Side-chain swaps in a nanobody against a Rhodospirillales helix-turn-helix protein

The starting design was a 123-residue nanobody, modelled with its CDR loops and part of its framework against the helices of a putative DNA-binding helix-turn-helix protein from Rhodospirillales.

Target sequence: MTRDRDPDNLKAIGARLRAARLALGLTQKDLYEPLGVKAATWNHWESGKRLPDPLVMVKLKEMHGITIDWIYAGDASSLPFSLAKAVLQAAS

Starting nanobody: QVQLVETGGGLVQAGGSLRLSCVASGGISGFFAVGWFRQAPGKERDFVAGIFLPGGSTYYQDSVKGRFTISRDNAKNTVYLQMNSLKPEDTAVYYCKAVKLSLDPDSFGVAVWGRGTLVTVSS

Predicted structure:
Amino acid sequence: MTRDRDPDNLKAIGARLRAARLALGLTQKDLYEPLGVKAATWNHWESGKRLPDPLVMVKLKEMHGITIDWIYAGDASSLPFSLAKAVLQAAS
Amino acid sequence: QVQLVETGGGLVQAGGSLRLSCVASGGISGFFAVGWFRQAPGKERDFVAGIFLPGGSTYYQDSVKGRFTISRDNAKNTVYLQMNSLKPEDTAVYYCKAVKLSLDPDSFGVAVWGRGTLVTVSS
């Protein structure tokens, strides 16, 4: 059985990627340029149109500490405390 | 415009339980996260518990872990805080907060606060 690619699951994954990036105070360009990803591809990941490339997500974890478990499974328990708190306290 | 209304506060003896409700008039779909915060007299508003609506994962302040449980009911547009084994130091006004990501991908969006519900825990 292949992995479930339900649009709601992809949207949840994308939202968590975006939330982690914003909690770090980064633009999309701050991530996609050094990771060698096209702007449109990154935007499709954050909007839930496509599954983020797992190998890029491993590099993201190495660069910024955003855990694979957060991105794909929504497990906040392994996120750095400051990042988890920033997401929950975000406001405009 | 979305409004959040907290209910379920009141006076309870130490060791007792309360369940708080946060009802979103415009629905909870579209919010990224909902959290409970509390403010004791003379103190700053403090994080208690949160739920990330995509995926449903939860996060708790250490002082309430194992005693408090946050949950949601999408059909009722409601987020709950079940508070067990209450202590006098849990006395506070409890607020719910909902966070929606903005259309601008480079900024966080709108936070909406409820008006609060008072919880008093007597010894």

Numbering runs sequentially along each chain, not by an antibody scheme. The binder's Phe32 and Phe52 lay against a hydrophobic patch around target Trp70 and Val87, with Phe37, Phe47 and Tyr59 along the target's C-terminal helix. CDR3 hydrogen-bonded to target Arg18, Arg21 and the C-terminal backbone.

Every structure and outcome here came from a computer prediction, with nothing measured at the bench. Each mutant was built on the best design so far, the incumbent, and compared with it. Swapped residues are always the binder's.

Changing serine 102 to arginine and valine 110 to threonine seemed, in the prediction, to do nothing. Ser102 had bonded to target Arg18 through its backbone, which arginine could also do, and Val110 had no steady partner. The mutant's placement was uncertain, so its contacts were unknown, and the starting design stayed.

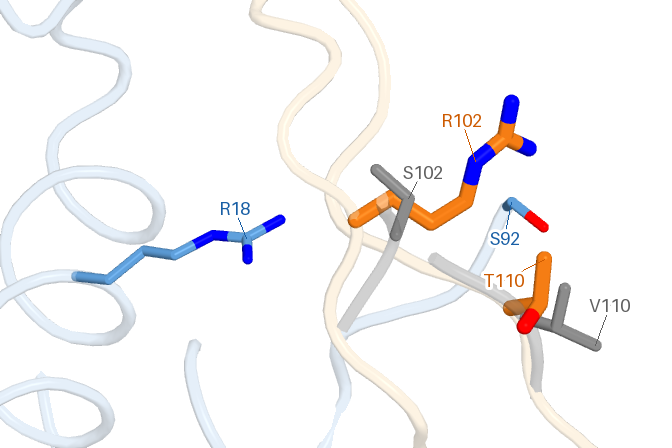
Serine 102 to arginine and valine 110 to threonine, overlaid on the earlier pose near target Arg18 and Ser92, with old side chains gray, new ones orange and target residues blue. In every panel, a dashed line is a polar contact in that particular model; only those that persist from model to model count as bonds in the text.

Leucine 101 to isoleucine with serine 107 to proline was expected to leave affinity about intact. Leu101 had only grazed target Ala15 and Arg18, and Ser107 had grazed Arg18 and Leu22, so perhaps little was at stake. No reliable pose emerged, and neither swap was kept.

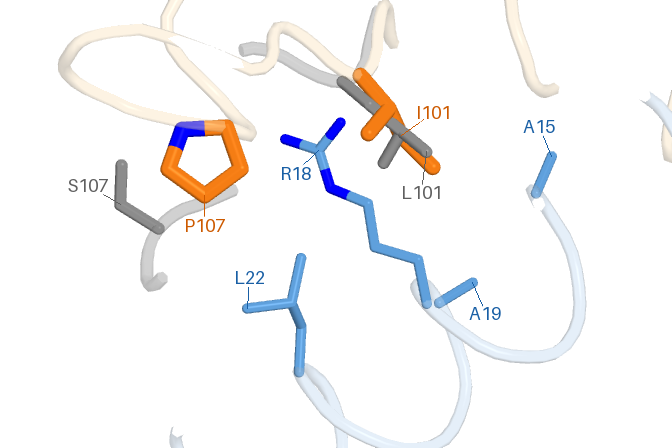
Leucine 101 to isoleucine and serine 107 to proline, overlaid near target Ala15, Arg18, Ala19 and Leu22.

The next mutant took isoleucine 51 to leucine, leucine 101 to proline, leucine 103 to phenylalanine and phenylalanine 108 to tryptophan. It was predicted to be an essentially unchanged binder and was set aside. Of these, only Phe108 had been well packed, against target Leu22, Ala23 and Ala90. The model could not settle how the larger ring sat.

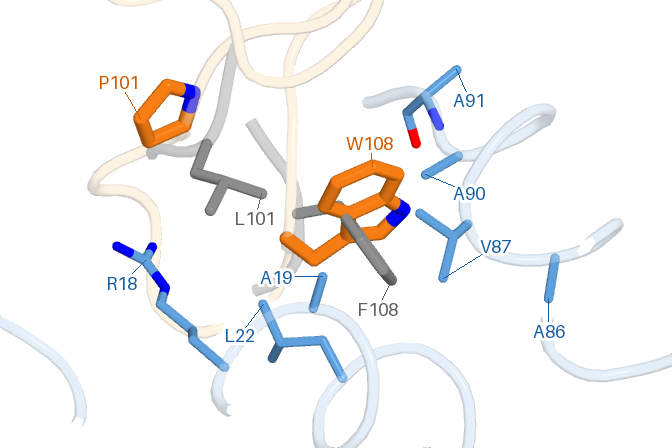
Phenylalanine 108 to tryptophan and leucine 101 to proline, overlaid near target Arg18, Leu22 and Ala90.

After phenylalanine 52 to tyrosine and leucine 101 to glycine, the binder was modelled as holding on more loosely. Phe52 had nestled against target Trp70, Ala76, Val87 and Leu88, where a hydroxyl might be buried without a partner. Glycine could also have loosened CDR3, and with no trustworthy pose the cause stayed open.

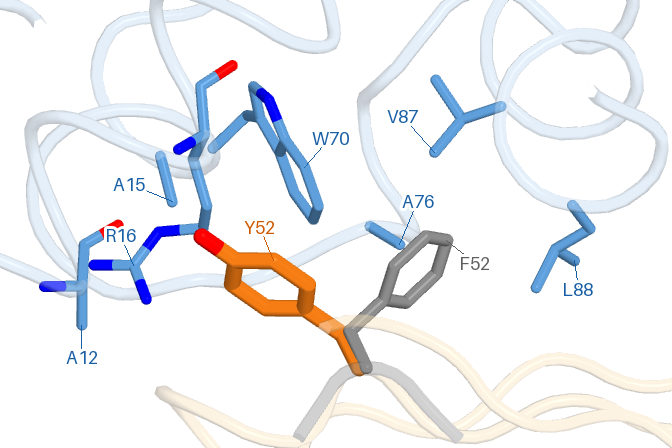
Phenylalanine 52 to tyrosine, overlaid near target Trp70, Ala76, Val87 and Leu88.

With glycine 50 to aspartate, proline 54 to leucine, tyrosine 59 to phenylalanine and proline 105 to aspartate, the computed interface was likely worse than the incumbent's. Gly50 had sat beside target Leu88, an awkward place for a charge. Tyr59 had leaned on target Phe81 and Ala84, Pro105 had bonded to Arg21 through its backbone, and Pro54 had made little contact. The pose was doubtful, and no swap could be singled out.

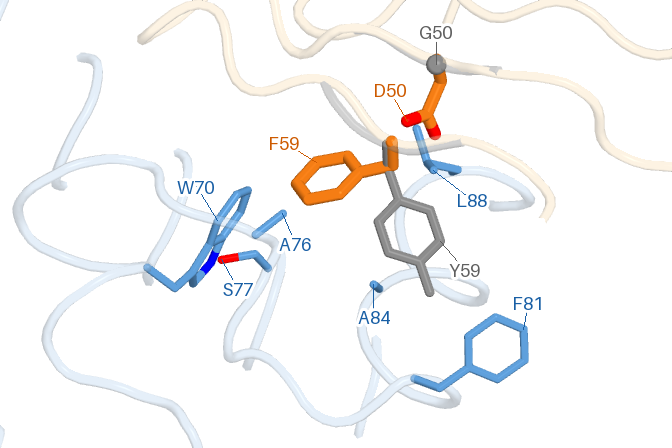
Tyrosine 59 to phenylalanine and glycine 50 to aspartate, overlaid near target Phe81, Ala84 and Leu88.

Aspartate 104 to glycine with phenylalanine 108 to leucine seemed to make no difference to predicted binding. Position 104 lost its backbone bond to target Arg18, and Leu108 lost the ring's packing. Meanwhile binder Ser57 and Tyr59 picked up target Ala76, possibly offsetting those losses. The incumbent stood.

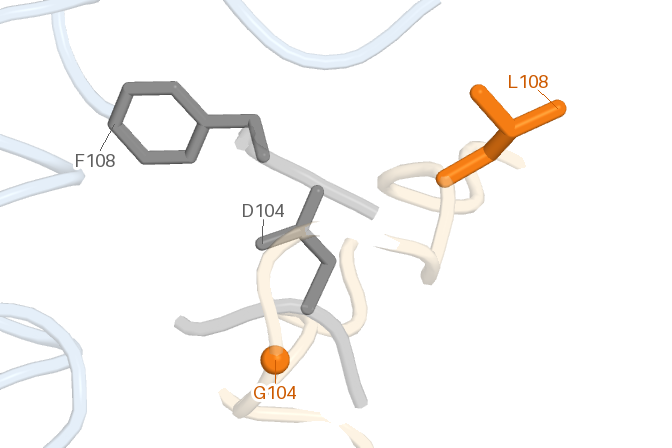
Phenylalanine 108 to leucine and aspartate 104 to glycine, with the old binder laid onto the new pose.

Proline 54 to valine with glycine 109 to alanine was expected to raise affinity. Pro54 had merely brushed target Ala12 and Arg16, whereas Val54 packed against the loop at Gly74 and Asp75. Ala109 traded a backbone bond with target Ser92 for packing on Ala91, and binder Tyr59 gained a hydrogen bond to the backbone of target Ala76. Small nonpolar groups plausibly suited these shallow surfaces, and both swaps were carried forward.

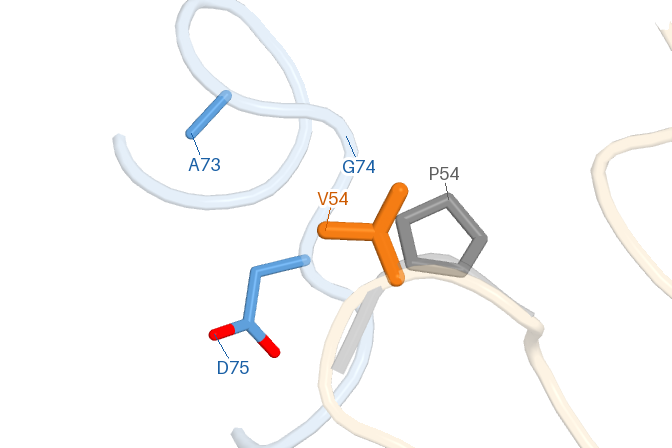
Proline 54 to valine beside target Ala73, Gly74 and Asp75, with the old binder laid onto the new pose.

Against that new incumbent, valine 99 to leucine with proline 105 to serine was predicted to make a better binder. Val99 had touched target Ala91, while the longer leucine reached Leu88, a natural hydrophobic partner. Position 105 skimmed target Arg18 both before and after. Binder Tyr59 also gained target Leu88 and Leu101 gained Ala12, although Ala33 and Ala109 lost packing. The pair was kept.

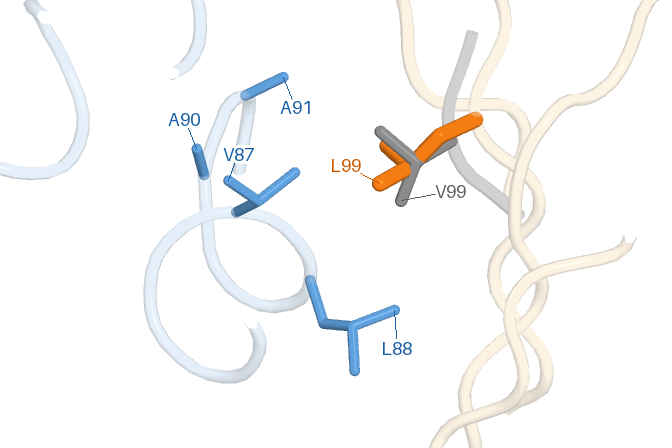
Valine 99 to leucine near target Val87, Leu88, Ala90 and Ala91.

After isoleucine 51 to leucine, phenylalanine 52 to methionine, leucine 99 to valine and leucine 101 to phenylalanine, the modelled grip was far looser. The binder shifted on the target. Met52 lay on target Phe81 and Ala84, away from Trp70, while Phe101 left Ala12, Ala15 and Arg16 for the patch around Trp70 and Val87. Val99 still reached target Leu88, but framework Phe37 and Phe47 lost Gln89 and Lys85. The new packing apparently did not repay what was displaced.

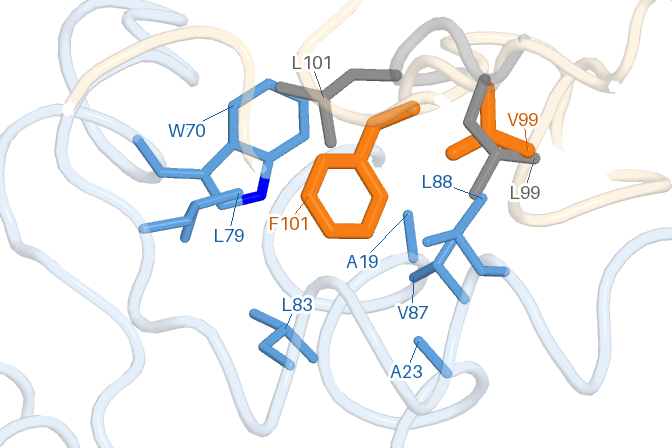
Leucine 101 to phenylalanine and leucine 99 to valine near target Trp70, Val87 and Leu88, with the old binder laid onto the new pose.

For phenylalanine 52 to leucine with alanine 109 to tryptophan, the predicted interface was likely far worse. Leucine offered less surface than the ring that had spanned target Trp70, Ala76, Ala84, Val87 and Leu88, and tryptophan may have been too bulky beside Ala91. Both remained guesses, since the mutant could not be placed with confidence.

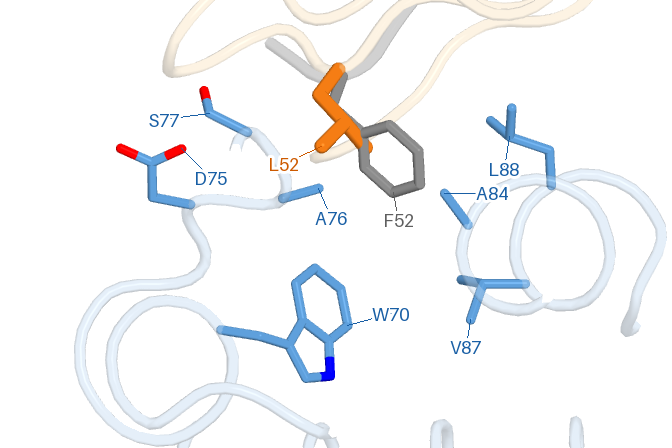
Phenylalanine 52 to leucine, overlaid near target Trp70, Ala84, Val87 and Leu88.

Glycine 50 to arginine with leucine 101 to tryptophan seemed to hurt predicted binding badly. No dependable pose came out. A long charged chain beside target Leu88, or a large ring where Leu101 had fitted against target Ala12, Ala15 and Arg16, could each have crowded the interface.

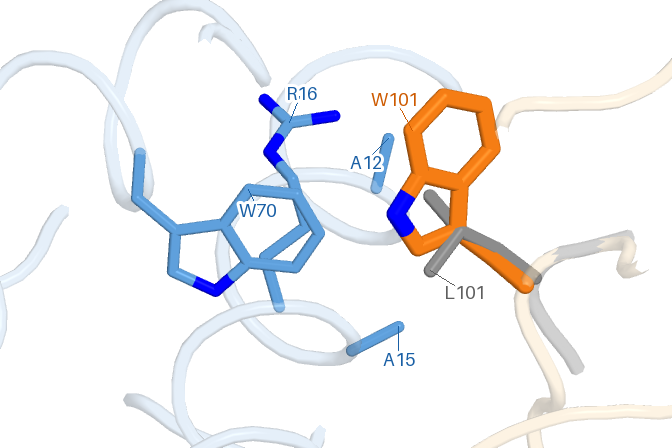
Leucine 101 to tryptophan, overlaid near target Ala12, Ala15, Arg16 and Trp70.

Leucine 53 to phenylalanine, serine 57 to alanine, valine 110 to isoleucine and alanine 111 to serine were together expected to raise affinity. Ala57 added target Ala76 to the existing contact with Ser77, perhaps because a methyl lay more comfortably there than a hydroxyl. Ser111 gained a backbone hydrogen bond to target Ser92, while positions 53 and 110 had little or no contact. Binder Phe47 gained target Phe81, and Tyr59 lost Leu88. All four swaps were kept, with the credit undivided.

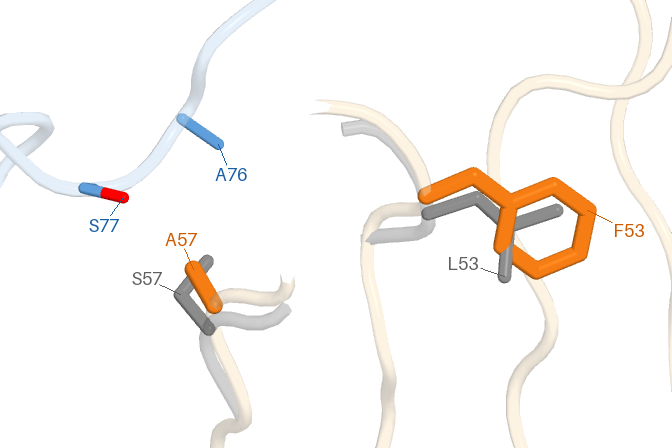
Serine 57 to alanine and leucine 53 to phenylalanine, with target Ala76 and Ser77.

Isoleucine 28 to leucine with glycine 56 to asparagine was predicted to give a better binder than the incumbent. Neither position touched the target steadily before or after, so the contacts did not explain the gain. This mutant became the incumbent.

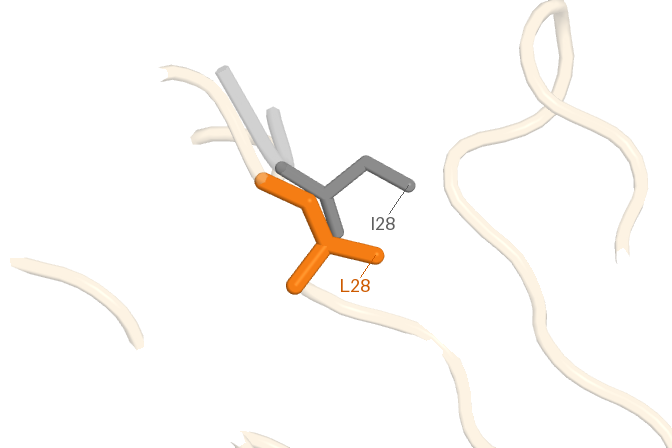
Isoleucine 28 to leucine, with no target residue close enough to be drawn.

After alanine 33 to glycine and glycine 50 to proline, the binder was computed to hold on far more loosely. Gly33 gave up a faint contact with target Leu88, and Pro50 packed against that residue. But binder Phe52 lost target Trp70, Val87 and Leu88, which probably outweighed the new packing of Lys97 and Ala109 on target Ala91.

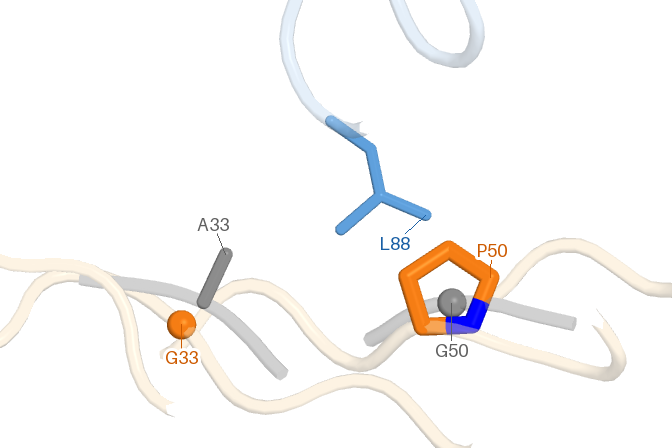
Glycine 50 to proline and alanine 33 to glycine beside target Leu88.

With phenylalanine 32 to valine and aspartate 104 to glutamine, the modelled interface was likely about equal to the incumbent's. Val32 no longer reached target Trp70 and Val87, and Gln104 lost the backbone bond to Arg18. Binder Leu101 took up Trp70 and Leu99 moved from Leu88 to Val87, apparently covering for the missing ring. The swaps were not kept.

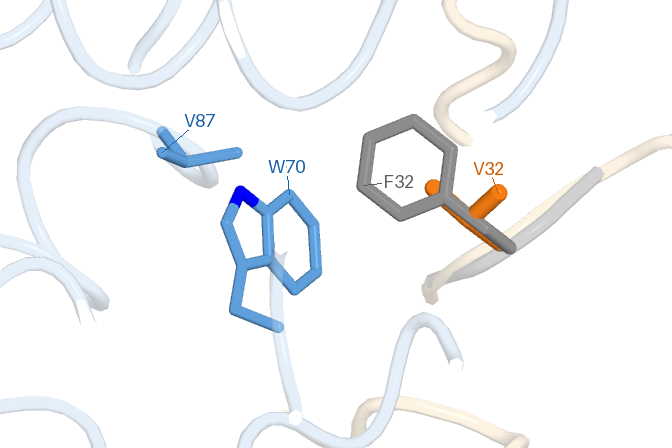
Phenylalanine 32 to valine near target Trp70 and Val87.

Tyrosine 59 to glycine with leucine 99 to arginine seemed to hurt greatly in the prediction. Tyr59 had bonded to the backbone of target Ala76 and Leu79 and packed on Phe81 and Ala84, roles glycine could hardly fill. Arginine brought charge where Leu99 had met target Leu88. Either could have mattered, and the resulting pose was unreliable.

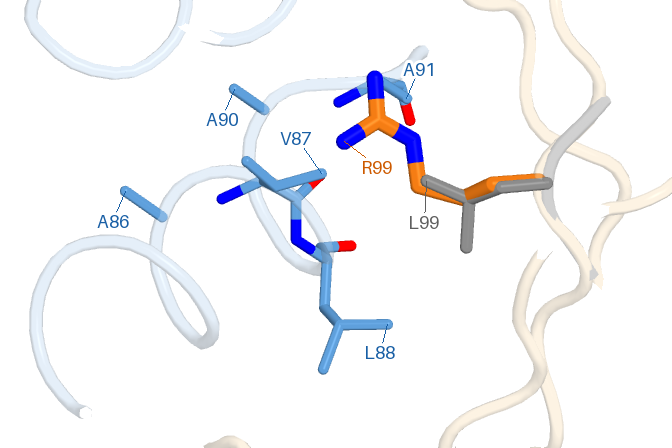
Leucine 99 to arginine, overlaid near target Val87, Leu88 and Ala91.

Glycine 55 to proline with leucine 101 to tyrosine was expected to lower affinity. Pro55 packed on target Asp75 and Ser77, where glycine had hardly touched, and Tyr101 hydrogen-bonded to Arg16 but lost Ala15. Binder Val54, Leu103 and Phe108 gained contacts while Phe32 lost target Trp70. The contacts did not clearly account for the decline.

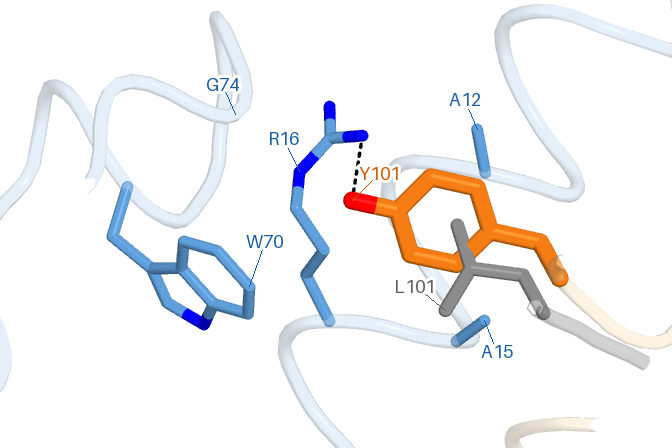
Leucine 101 to tyrosine near target Ala12, Ala15, Arg16 and Trp70.

Alanine 33 to phenylalanine, phenylalanine 52 to tryptophan, serine 102 to tryptophan and alanine 109 to tyrosine were predicted to leave a far poorer binder. Phe52 had already been closely packed, Ala33 and Ala109 had sat at the edge of target Leu88 and Ala91, and Ser102 had bonded to Arg18 through its backbone. Overcrowding was a reasonable suspicion, though no credible pose confirmed it.

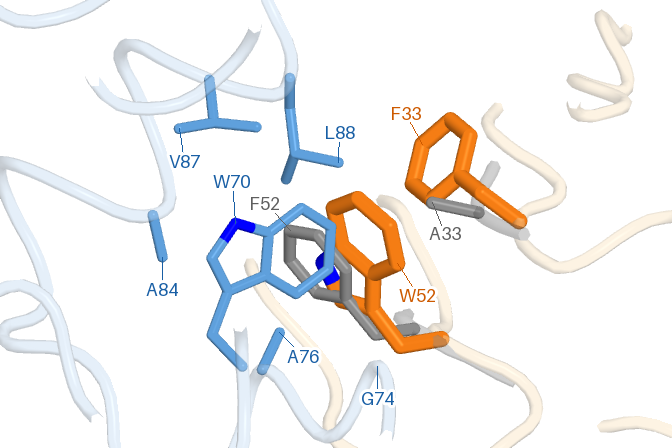
Phenylalanine 52 to tryptophan and alanine 33 to phenylalanine, overlaid near target Trp70, Val87 and Leu88.

The best design overall carried Leu28, Phe53, Val54, Asn56, Ala57, Leu99, Ser105, Ala109, Ile110 and Ser111. It was predicted to bind far better than the start, with a confidently modelled interface.

Final nanobody: QVQLVETGGGLVQAGGSLRLSCVASGGLSGFFAVGWFRQAPGKERDFVAGIFFVGNATYYQDSVKGRFTISRDNAKNTVYLQMNSLKPEDTAVYYCKALKLSLDSDSFAISVWGRGTLVTVSS

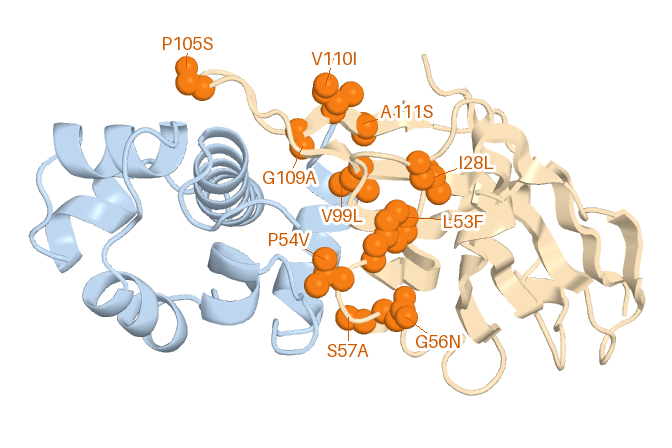
The whole final complex, with the target pale blue, the binder pale orange and side chains that differ from the start as orange spheres.

The predictions favored hydrophobic cover over target Trp70, Val87 and Leu88, centered on binder Phe52 and supported by Phe37, Phe47 and Leu99. They favored Tyr59 for both packing and backbone bonding, small nonpolar side chains at 54 and 57 against the target's Gly74 to Ser77 loop, and leucine at 101 against its first helix. CDR3 met target Arg18 through backbone bonds, while Lys97 and Ser111 bonded to the target's C-terminal backbone. Phe32, Asp104 and Phe108 looked more negotiable.

Every mutant that replaced Gly50, Phe52, Tyr59 or Ala33, or put an aromatic ring at 101 or 109, was predicted to bind less well. Those swaps always came with others, so the individual blame is inferred. On balance, the predictions favored modest additions around an intact Phe52, with charge and extra bulk kept away from target Leu88.